Researcher: The target is DNA-binding protein DRN72_01550 from Euryarchaeota: MDEELDEIKKRRLAELQEIMMKEQMEAAERERIKMELEAQKQAVLRMILTSEARDRLNTLKLTRPELVEQIENQLVALANTGRIREKITDAKLKAMLGRLVSKRKDIKIARK

The starting nanobody, numbered sequentially along its chain, is: EVQLVESGGGLVQAGGSLRLSCVASGIAVRFIILAWYRQPPGNERDWVATIRGDSTDYADSVKGRFTVSRDNAKNTLYLQMNSLEPEDTATYYCWDIILDIWGQGTLVTVSS

Folding the sequences together gives this model.
Amino acid sequence: MDEELDEIKKRRLAELQEIMMKEQMEAAERERIKMELEAQKQAVLRMILTSEARDRLNTLKLTRPELVEQIENQLVALANTGRIREKITDAKLKAMLGRLVSKRKDIKIARK
Amino acid sequence: EVQLVESGGGLVQAGGSLRLSCVASGIAVRFIILAWYRQPPGNERDWVATIRGDSTDYADSVKGRFTVSRDNAKNTLYLQMNSLEPEDTATYYCWDIILDIWGQGTLVTVSS
């Protein structure tokens, strides 16, 4: 009787440990996938941005990580559609960043 | 090629509501950093609202009355305009800030 109860407790403990191990393995797998996806994103950015442009973006990422991620995601999405013909220079990137802080109140609309 | 097309403009009485649409093609709308601008007759373009990821920001003159939203399934961004005033009369434009691409505009006329 007591031996049967102890065996049930041992089986329950083993089941709990298996569940905890599985959860740890799943968390590690999610982190590995996240790292792989980030590496793929950076590889695309390297193909579509000049080194100077990437350096500017990486520097900005230190202070504005959320903004930079949104910019990177849009550029990668555009690259995946095949619509980027030339690497984005530092000058073009600076213009993009400048537009994000400007409210463009001085733009005149030409006749359409 | 990436394109933005506004629609939903028209004539509405003061106090009324109108929803503008900005349909994107060539890129998924979830990646777009977008601003709404408006140009009153004979005046400069004025900033109305910006949507970036989950963040929204509004000009003081429209806060509480206008709401920007995104529909990923329809690849469309919306500008919901409530409690319209004659001063809201303008041509409304959506603008992809990163790519510097504008739609053709949609006219909103608010009568007193």
């Amino acid at each position: 009787m007591d031996e049967e109860l102890d065996e049930i407790k041992k089986r329950r403990l083993a089941e709990l440990q298996e569940i905890m191990m599985k959860e740890q393995m799943e968390a590690a797998e999610r982190e590995r996938i996240k790292m792989e996806l980030e590496a793929q994103k950076q590889a695309v950015l390297r193909m579509i941005l000049t080194s100077e442009a990437r350096d500017r973006l990486n520097t900005l990422k230190l202070t504005r990580p959320e903004l930079v991620e949104q910019i990177e995601n849009q550029l990668v999405a555009l690259a995946n559609t095949g619509r980027i013909r030339e690497k984005i220079t530092d000058a073009k990137l600076k213009a993009m960043l400048g537009r994000l802080v400007s409210k463009r109140k001085d733009i005149k609309i030409a006749r359409k | 090629e990436v394109q933005l097309v506004e629609s939903g403009g028209g004539l509405v009485q003061a106090g009324g509501s109108l929803r503008l649409s900005c349909v994107a093609s060539g890129i998924a709308v979830r990646f777009i950093i977008l601003a709404w601008y408006r140009q009153p007759p004979g005046n400069e373009r004025d900033w109305v609202a910006t949507i970036r990821g989950d963040s929204t920001d509004y000009a003081d003159s429209v806060k509480g009355r206008f709401t920007v939203s995104r529909d990923n399934a329809k690849n469309t961004l919306y500008l919901q305009m409530n409690s319209l005033e004659p001063e809201d009369t303008a041509t409304y434009y959506c603008w992809d800030i990163i790519l510097d691409i504008w739609g053709q505009g949609t006219l909103v006329t608010v009568s007193s």

Structures and binding outcomes alike are computed, and none is measured.

Should Ile27Leu+Phe31Arg bind worse than the starting design?

Modeller: Yes, far worse in the prediction, with no reliable pose. In the starting CDR1, Ile27 rests against target Gln74, Ala77 and Leu78, and Phe31 against target Asn73, Gln74 and Ala77. Arginine may suit this uncharged stretch of helix poorly, but either replacement could be responsible. The start remains our template, the best design so far.

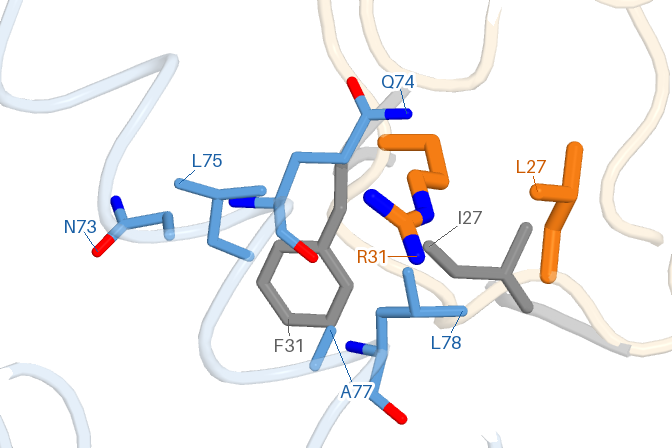
Ile27Leu+Phe31Arg is laid onto the starting pose, with old side chains gray, new ones orange, and target Asn73, Gln74, Ala77 and Leu78 blue. The close-ups each come from a single predicted structure, whose polar contacts are dashed; only those that persist from model to model count as bonds in the text.

Researcher: Would Ile98Val+Asp100Trp tighten or loosen the grip?

Modeller: Loosen it greatly, the prediction says. In CDR3, Ile98 touches target Ile71, Gln74, Met96 and Leu100, while binder Asp100 lies against target Arg99. Valine may underfill that mostly hydrophobic patch, and tryptophan removes a negative charge beside the arginine. With no dependable pose, both explanations are inferences.

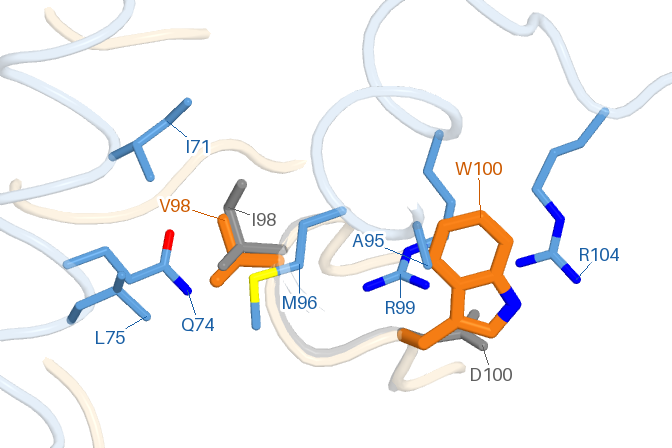
Ile98Val+Asp100Trp is overlaid on the template pose near target Ile71, Met96 and Arg99.

Researcher: Does Leu99Met+Asp100Ser raise, lower or preserve binding?

Modeller: It lowers predicted binding sharply, leaving the binder's placement uncertain. The template's Leu99 meets target Leu78. A more flexible methionine could weaken that contact, and serine gives up the charge beside target Arg99.

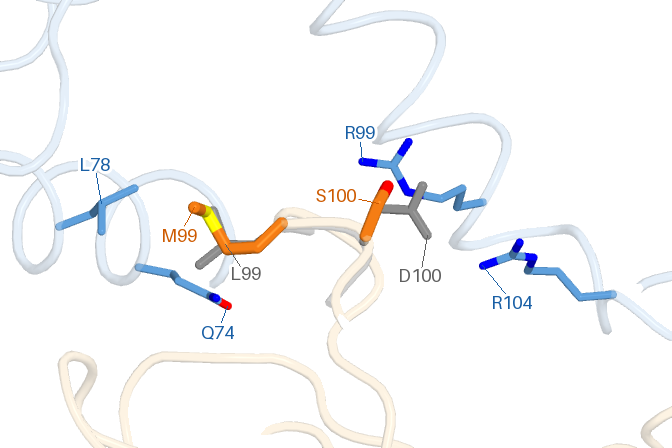
Leu99Met+Asp100Ser is overlaid on the template pose near target Leu78 and Arg99.

Researcher: Tell me what Phe31Asn+Arg52Pro+Asp54Glu does to affinity.

Modeller: It raises predicted affinity, and this design becomes the template. Binder Asn31 trades the ring's packing on target Ala77 for a hydrogen bond to target Asn73 and a backbone hydrogen bond with Gln74. In CDR2, Pro52 gives up arginine's contacts with target Leu67 and Gln70, but removes a positive charge near target Arg64. Binder Glu54 forms a salt bridge with that arginine, despite nearby target Glu66, where the shorter aspartate had no steady contact. Better charge matching plausibly helps, though no replacement is isolated.

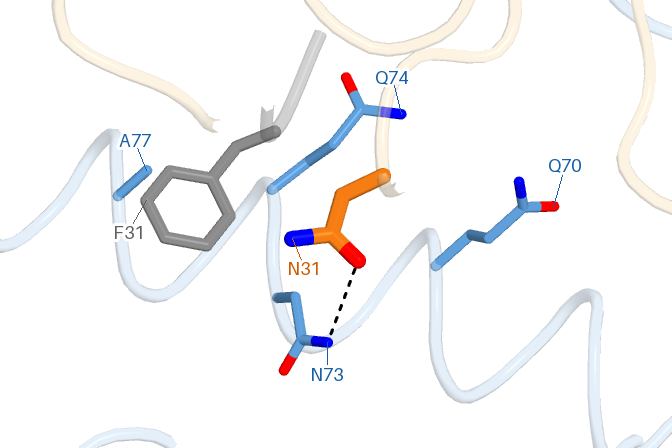
Phe31Asn is shown with target Gln70, Asn73, Gln74 and Ala77.

Researcher: Could Asp96Ser+Ile98Lys cost the binder some grip?

Modeller: Yes, the modelled grip loosens drastically, and no trustworthy pose emerges. Binder Asp96 only grazes target Gln74, whereas Ile98 sits against target Ile71 and Leu100. Putting a charged lysine among those hydrocarbon side chains is the likelier problem.

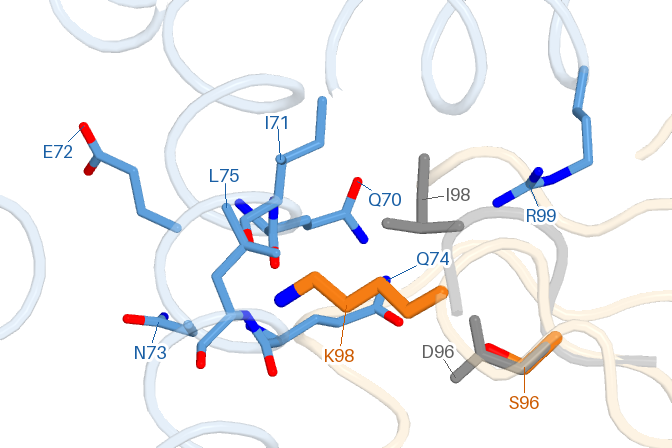
Asp96Ser+Ile98Lys is overlaid on the template pose near target Ile71, Gln74 and Leu75.

Researcher: Does binding get worse or better with Ile27Phe+Ile33Thr+Ile98Met?

Modeller: Much worse, as predicted, with no settled pose. All three isoleucines touch the target: Ile27 at its Gln74 and Ala77, Ile33 at its Gln70 and Leu100, and Ile98 at the hydrophobic patch. Reshaping them together may spoil the fit.

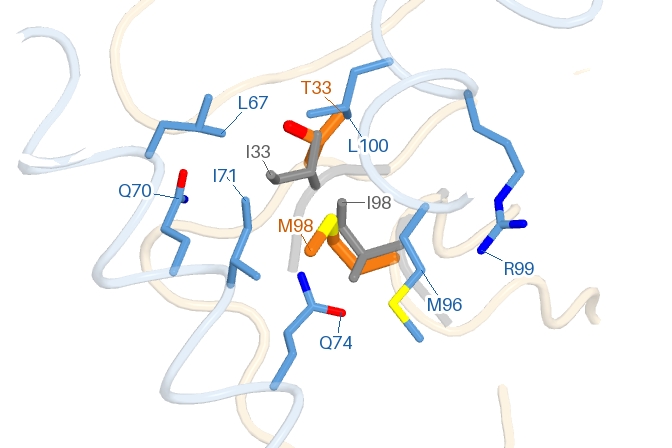
Ile33Thr and Ile98Met are overlaid on the template pose near target Gln70, Ile71 and Leu100.

Researcher: Should Asn31Leu+Ile97Thr bind worse than the template?

Modeller: Yes, it is expected to bind far worse, and its pose is unresolved. Leucine's side chain cannot keep the hydrogen bond to target Asn73. Threonine brings a hydroxyl to where binder Ile97 leans on target Arg99 and Leu100. Either could hurt.

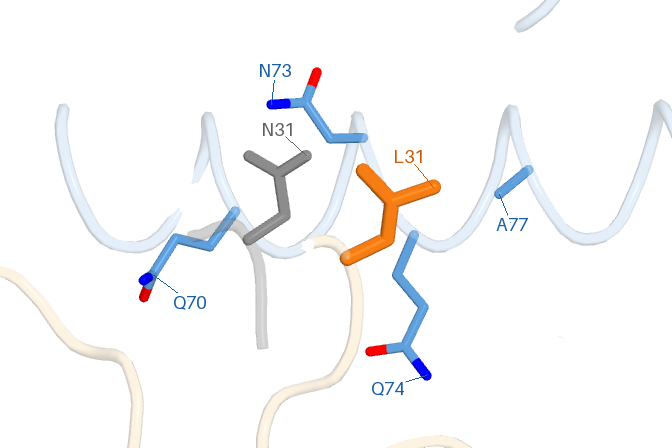
Asn31Leu is shown with target Asn73 and Gln74.

Researcher: Would Arg30Lys+Ile32Gln+Glu54Ser tighten or loosen the grip?

Modeller: Loosen it severely in the prediction, leaving no credible pose. Serine cannot keep the salt bridge to target Arg64. Binder Arg30 has a backbone hydrogen bond with target Gln70, and binder Ile32 hardly reaches the target, so any harm there might come through loop shape.

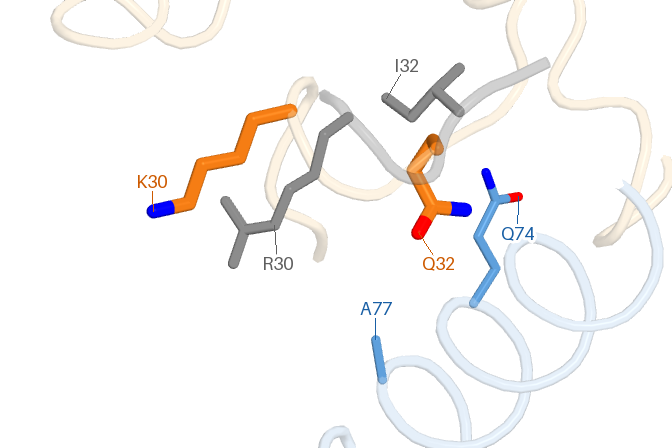
Arg30Lys and Ile32Gln are shown with target Gln74 and Ala77.

Researcher: Does Gly26Ala+Ile97Val raise, lower or preserve binding?

Modeller: It roughly preserves predicted binding, and the template stays. Binder Val97 keeps isoleucine's packing against target Arg99 and Leu100 and the backbone hydrogen bond with Arg99, so a smaller nonpolar side chain seems adequate. Binder Ala26, like glycine, only brushes the target.

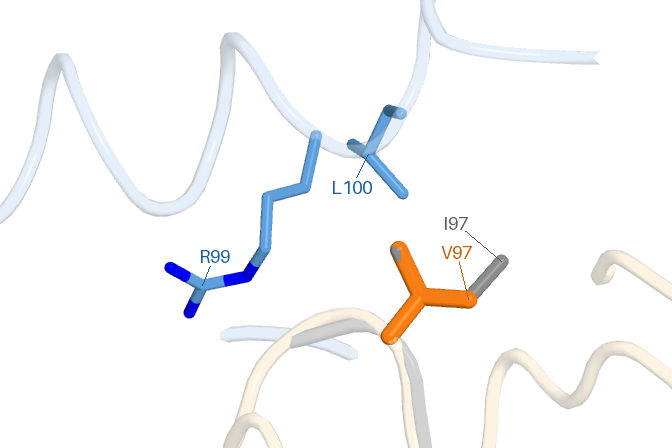
Ile97Val is shown with target Arg99 and Leu100.

Researcher: What does Thr50Gly+Gly53Tyr+Asp57Arg do to affinity?

Modeller: It lowers computed affinity greatly, with no reliable pose. The contacts explain little: binder Thr50 and Asp57 have no steady partners, and Gly53 only skims target Glu66 and Gln70.

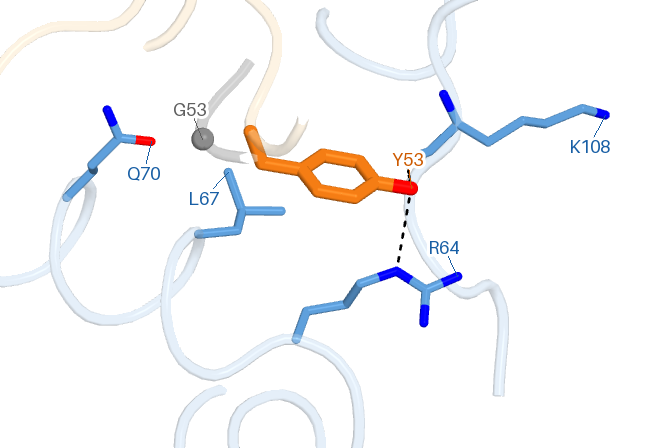
Gly53Tyr is shown with target Arg64, Leu67 and Gln70.

Researcher: Could Gly53Asp+Leu99Ile cost some grip?

Modeller: Yes, the predicted grip loosens. Binder Asp53 gains a salt bridge to target Arg64, but binder Ile99 scarcely reaches target Gln74 and Leu78, which leucine lay against. The lost packing may outweigh another bridge to an arginine already paired in the template.

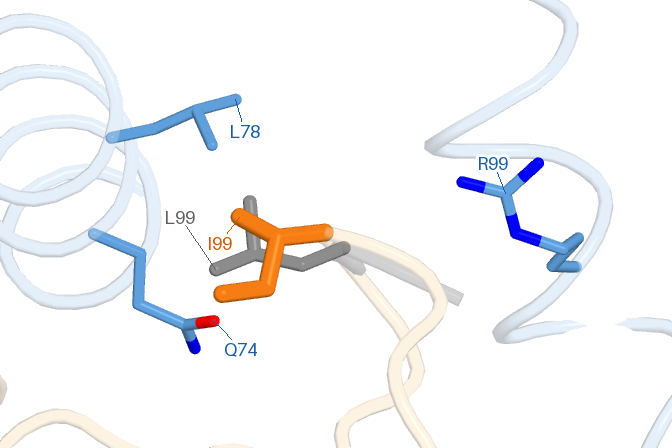
Leu99Ile is shown with target Gln74, Leu78 and Arg99.

Researcher: Is binding worse or better with Ile33Leu+Ile98Tyr?

Modeller: Far worse in the prediction, with no convincing placement. Both isoleucines touch target Leu100. Leucine branches differently, and tyrosine brings a ring with a polar hydroxyl to the hydrophobic patch. Their effects cannot be separated.

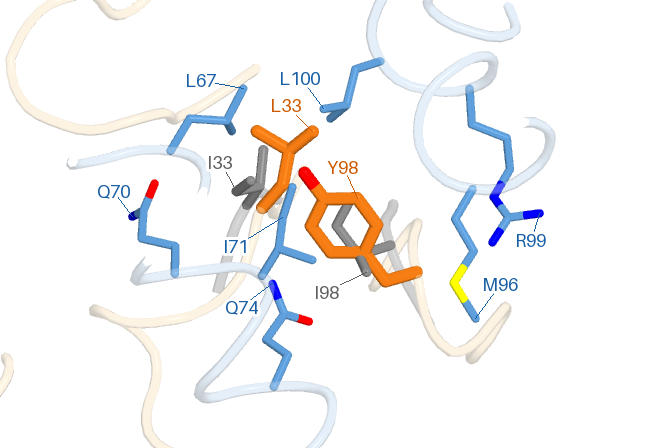
Ile33Leu+Ile98Tyr is overlaid on the template pose near target Gln70, Ile71 and Leu100.

Researcher: Should Gly26Lys+Ile33Ser+Ile98Asn bind worse than the template?

Modeller: Yes, predicted binding is far worse, and the pose is uncertain. Two nonpolar side chains against target Leu100 become small and polar. That probably matters more than the lysine at the interface's edge.

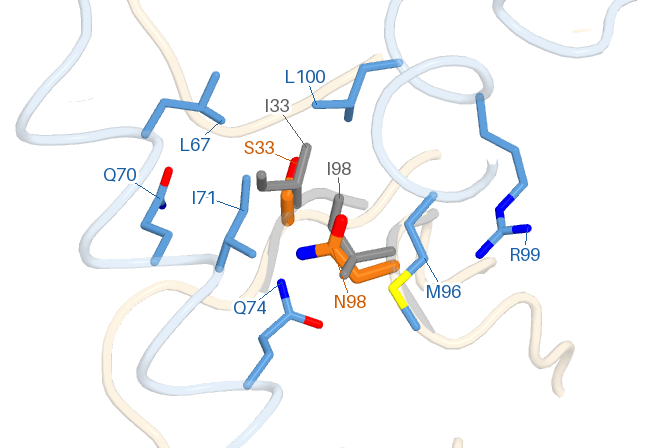
Ile33Ser and Ile98Asn are overlaid on the template pose near target Gln70, Ile71 and Leu100.

Researcher: Would Gly26Phe+Ile33Ser+Glu54Gln tighten or loosen the grip?

Modeller: Loosen it, as modelled. Binder Phe26 reaches target Arg83, and binder Ser33 makes hydrogen bonds with target Gln70 and Gln74. However, position 33 no longer touches target Leu100, neutral Gln54 loses the bridge to target Arg64, and binder Asn31 loses its hydrogen bond to target Asn73. The gains apparently fail to cover the losses.

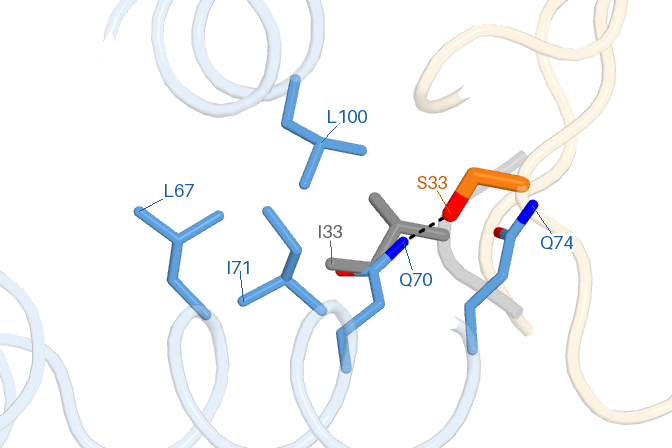
Ile33Ser is shown with target Gln70, Gln74 and Leu100.

Researcher: Does Asn31His+Leu99Ile raise, lower or preserve binding?

Modeller: It lowers predicted binding. Binder His31 keeps the hydrogen bond to target Asn73 but loses the backbone bond with Gln74. Binder Ile99 does reach target Gln74 and Leu78 this time. Both designs carrying it fare worse, but lost packing there cannot explain both.

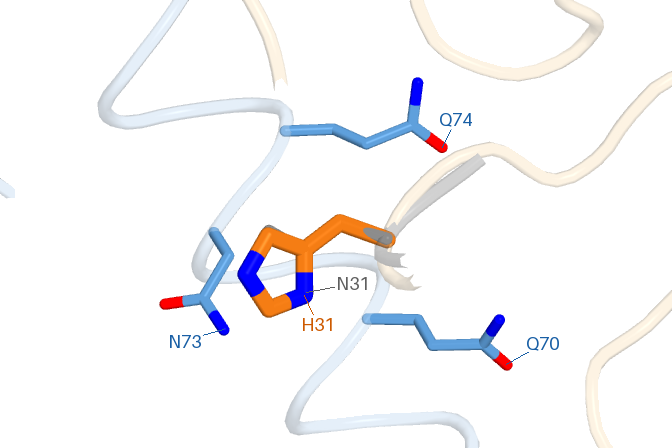
Asn31His is shown with target Gln70, Asn73 and Gln74.

Researcher: Tell me what Gly53Ser+Ile98Phe does to affinity.

Modeller: It raises predicted affinity, making this the template. Binder Phe98 keeps isoleucine's contacts with target Ile71, Gln74, Arg99 and Leu100, and adds Leu75, Leu93, Met96 and Leu97. Binder Ser53 merely grazes target Gln70, so the likelier cause is the ring filling a hydrophobic pocket between helices. The earlier tyrosine design may have suffered from its hydroxyl or from the accompanying Ile33Leu.

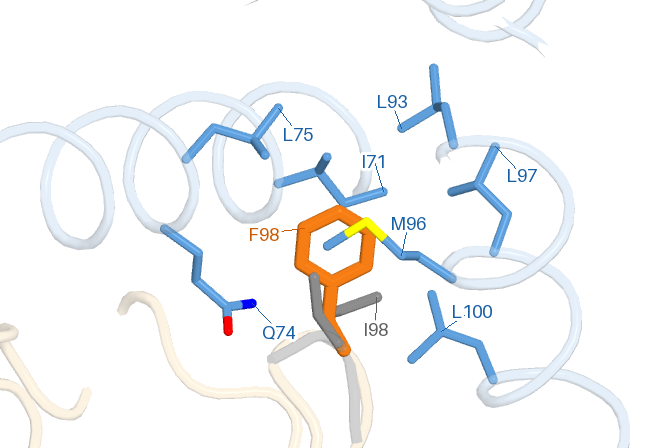
Ile98Phe is shown with target Ile71, Leu75, Leu93, Met96, Leu97 and Leu100.

Researcher: Could Gly26Ser+Ser53Gly cost the binder some grip?

Modeller: No, the predicted grip tightens, and this becomes the template. The contacts do not explain why. Before and after, binder position 26 only brushes target Ala77 and position 53 target Gln70, while binder Val2 and Leu99 lose some packing. Restoring glycine does suggest that the previous gain did not need Ser53.

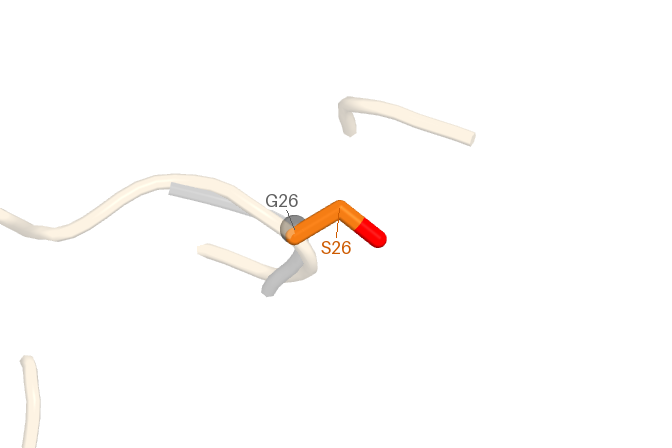
Gly26Ser is shown with no target residue close enough to be drawn.

Researcher: Which design is best overall?

Modeller: The one carrying Gly26Ser+Phe31Asn+Arg52Pro+Asp54Glu+Ile98Phe. It is predicted to bind far better than the start, with moderate confidence in its interface: EVQLVESGGGLVQAGGSLRLSCVASSIAVRNIILAWYRQPPGNERDWVATIPGESTDYADSVKGRFTVSRDNAKNTLYLQMNSLEPEDTATYYCWDIFLDIWGQGTLVTVSS

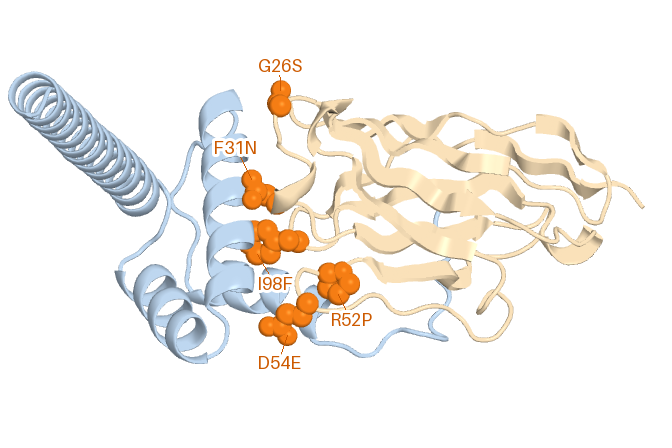
The final complex has the target in pale blue, the binder in pale orange, and side chains that differ from the start as orange spheres.

Researcher: What does this target want from a binder?

Modeller: The predictions favor a large nonpolar side chain at binder position 98, with phenylalanine reaching into the pocket lined by target Ile71, Leu75, Leu93, Met96, Leu97 and Leu100. Around it, they favor keeping binder Ile27, Ile33, Leu99 and Asp100, with isoleucine or valine at 97. At the polar rim, they favor binder Asn31 for hydrogen bonds with target Asn73 and Gln74, and a CDR2 that offers Glu54 to target Arg64 with no positive charge at binder position 52.

They disfavor designs that put a smaller, polar or charged residue at 98, make 33 polar, or drop the acid at 54. A new salt bridge or hydrogen bond is no guarantee of a gain when other contacts are lost. Because the replacements come in groups, each preference at a single position remains an inference.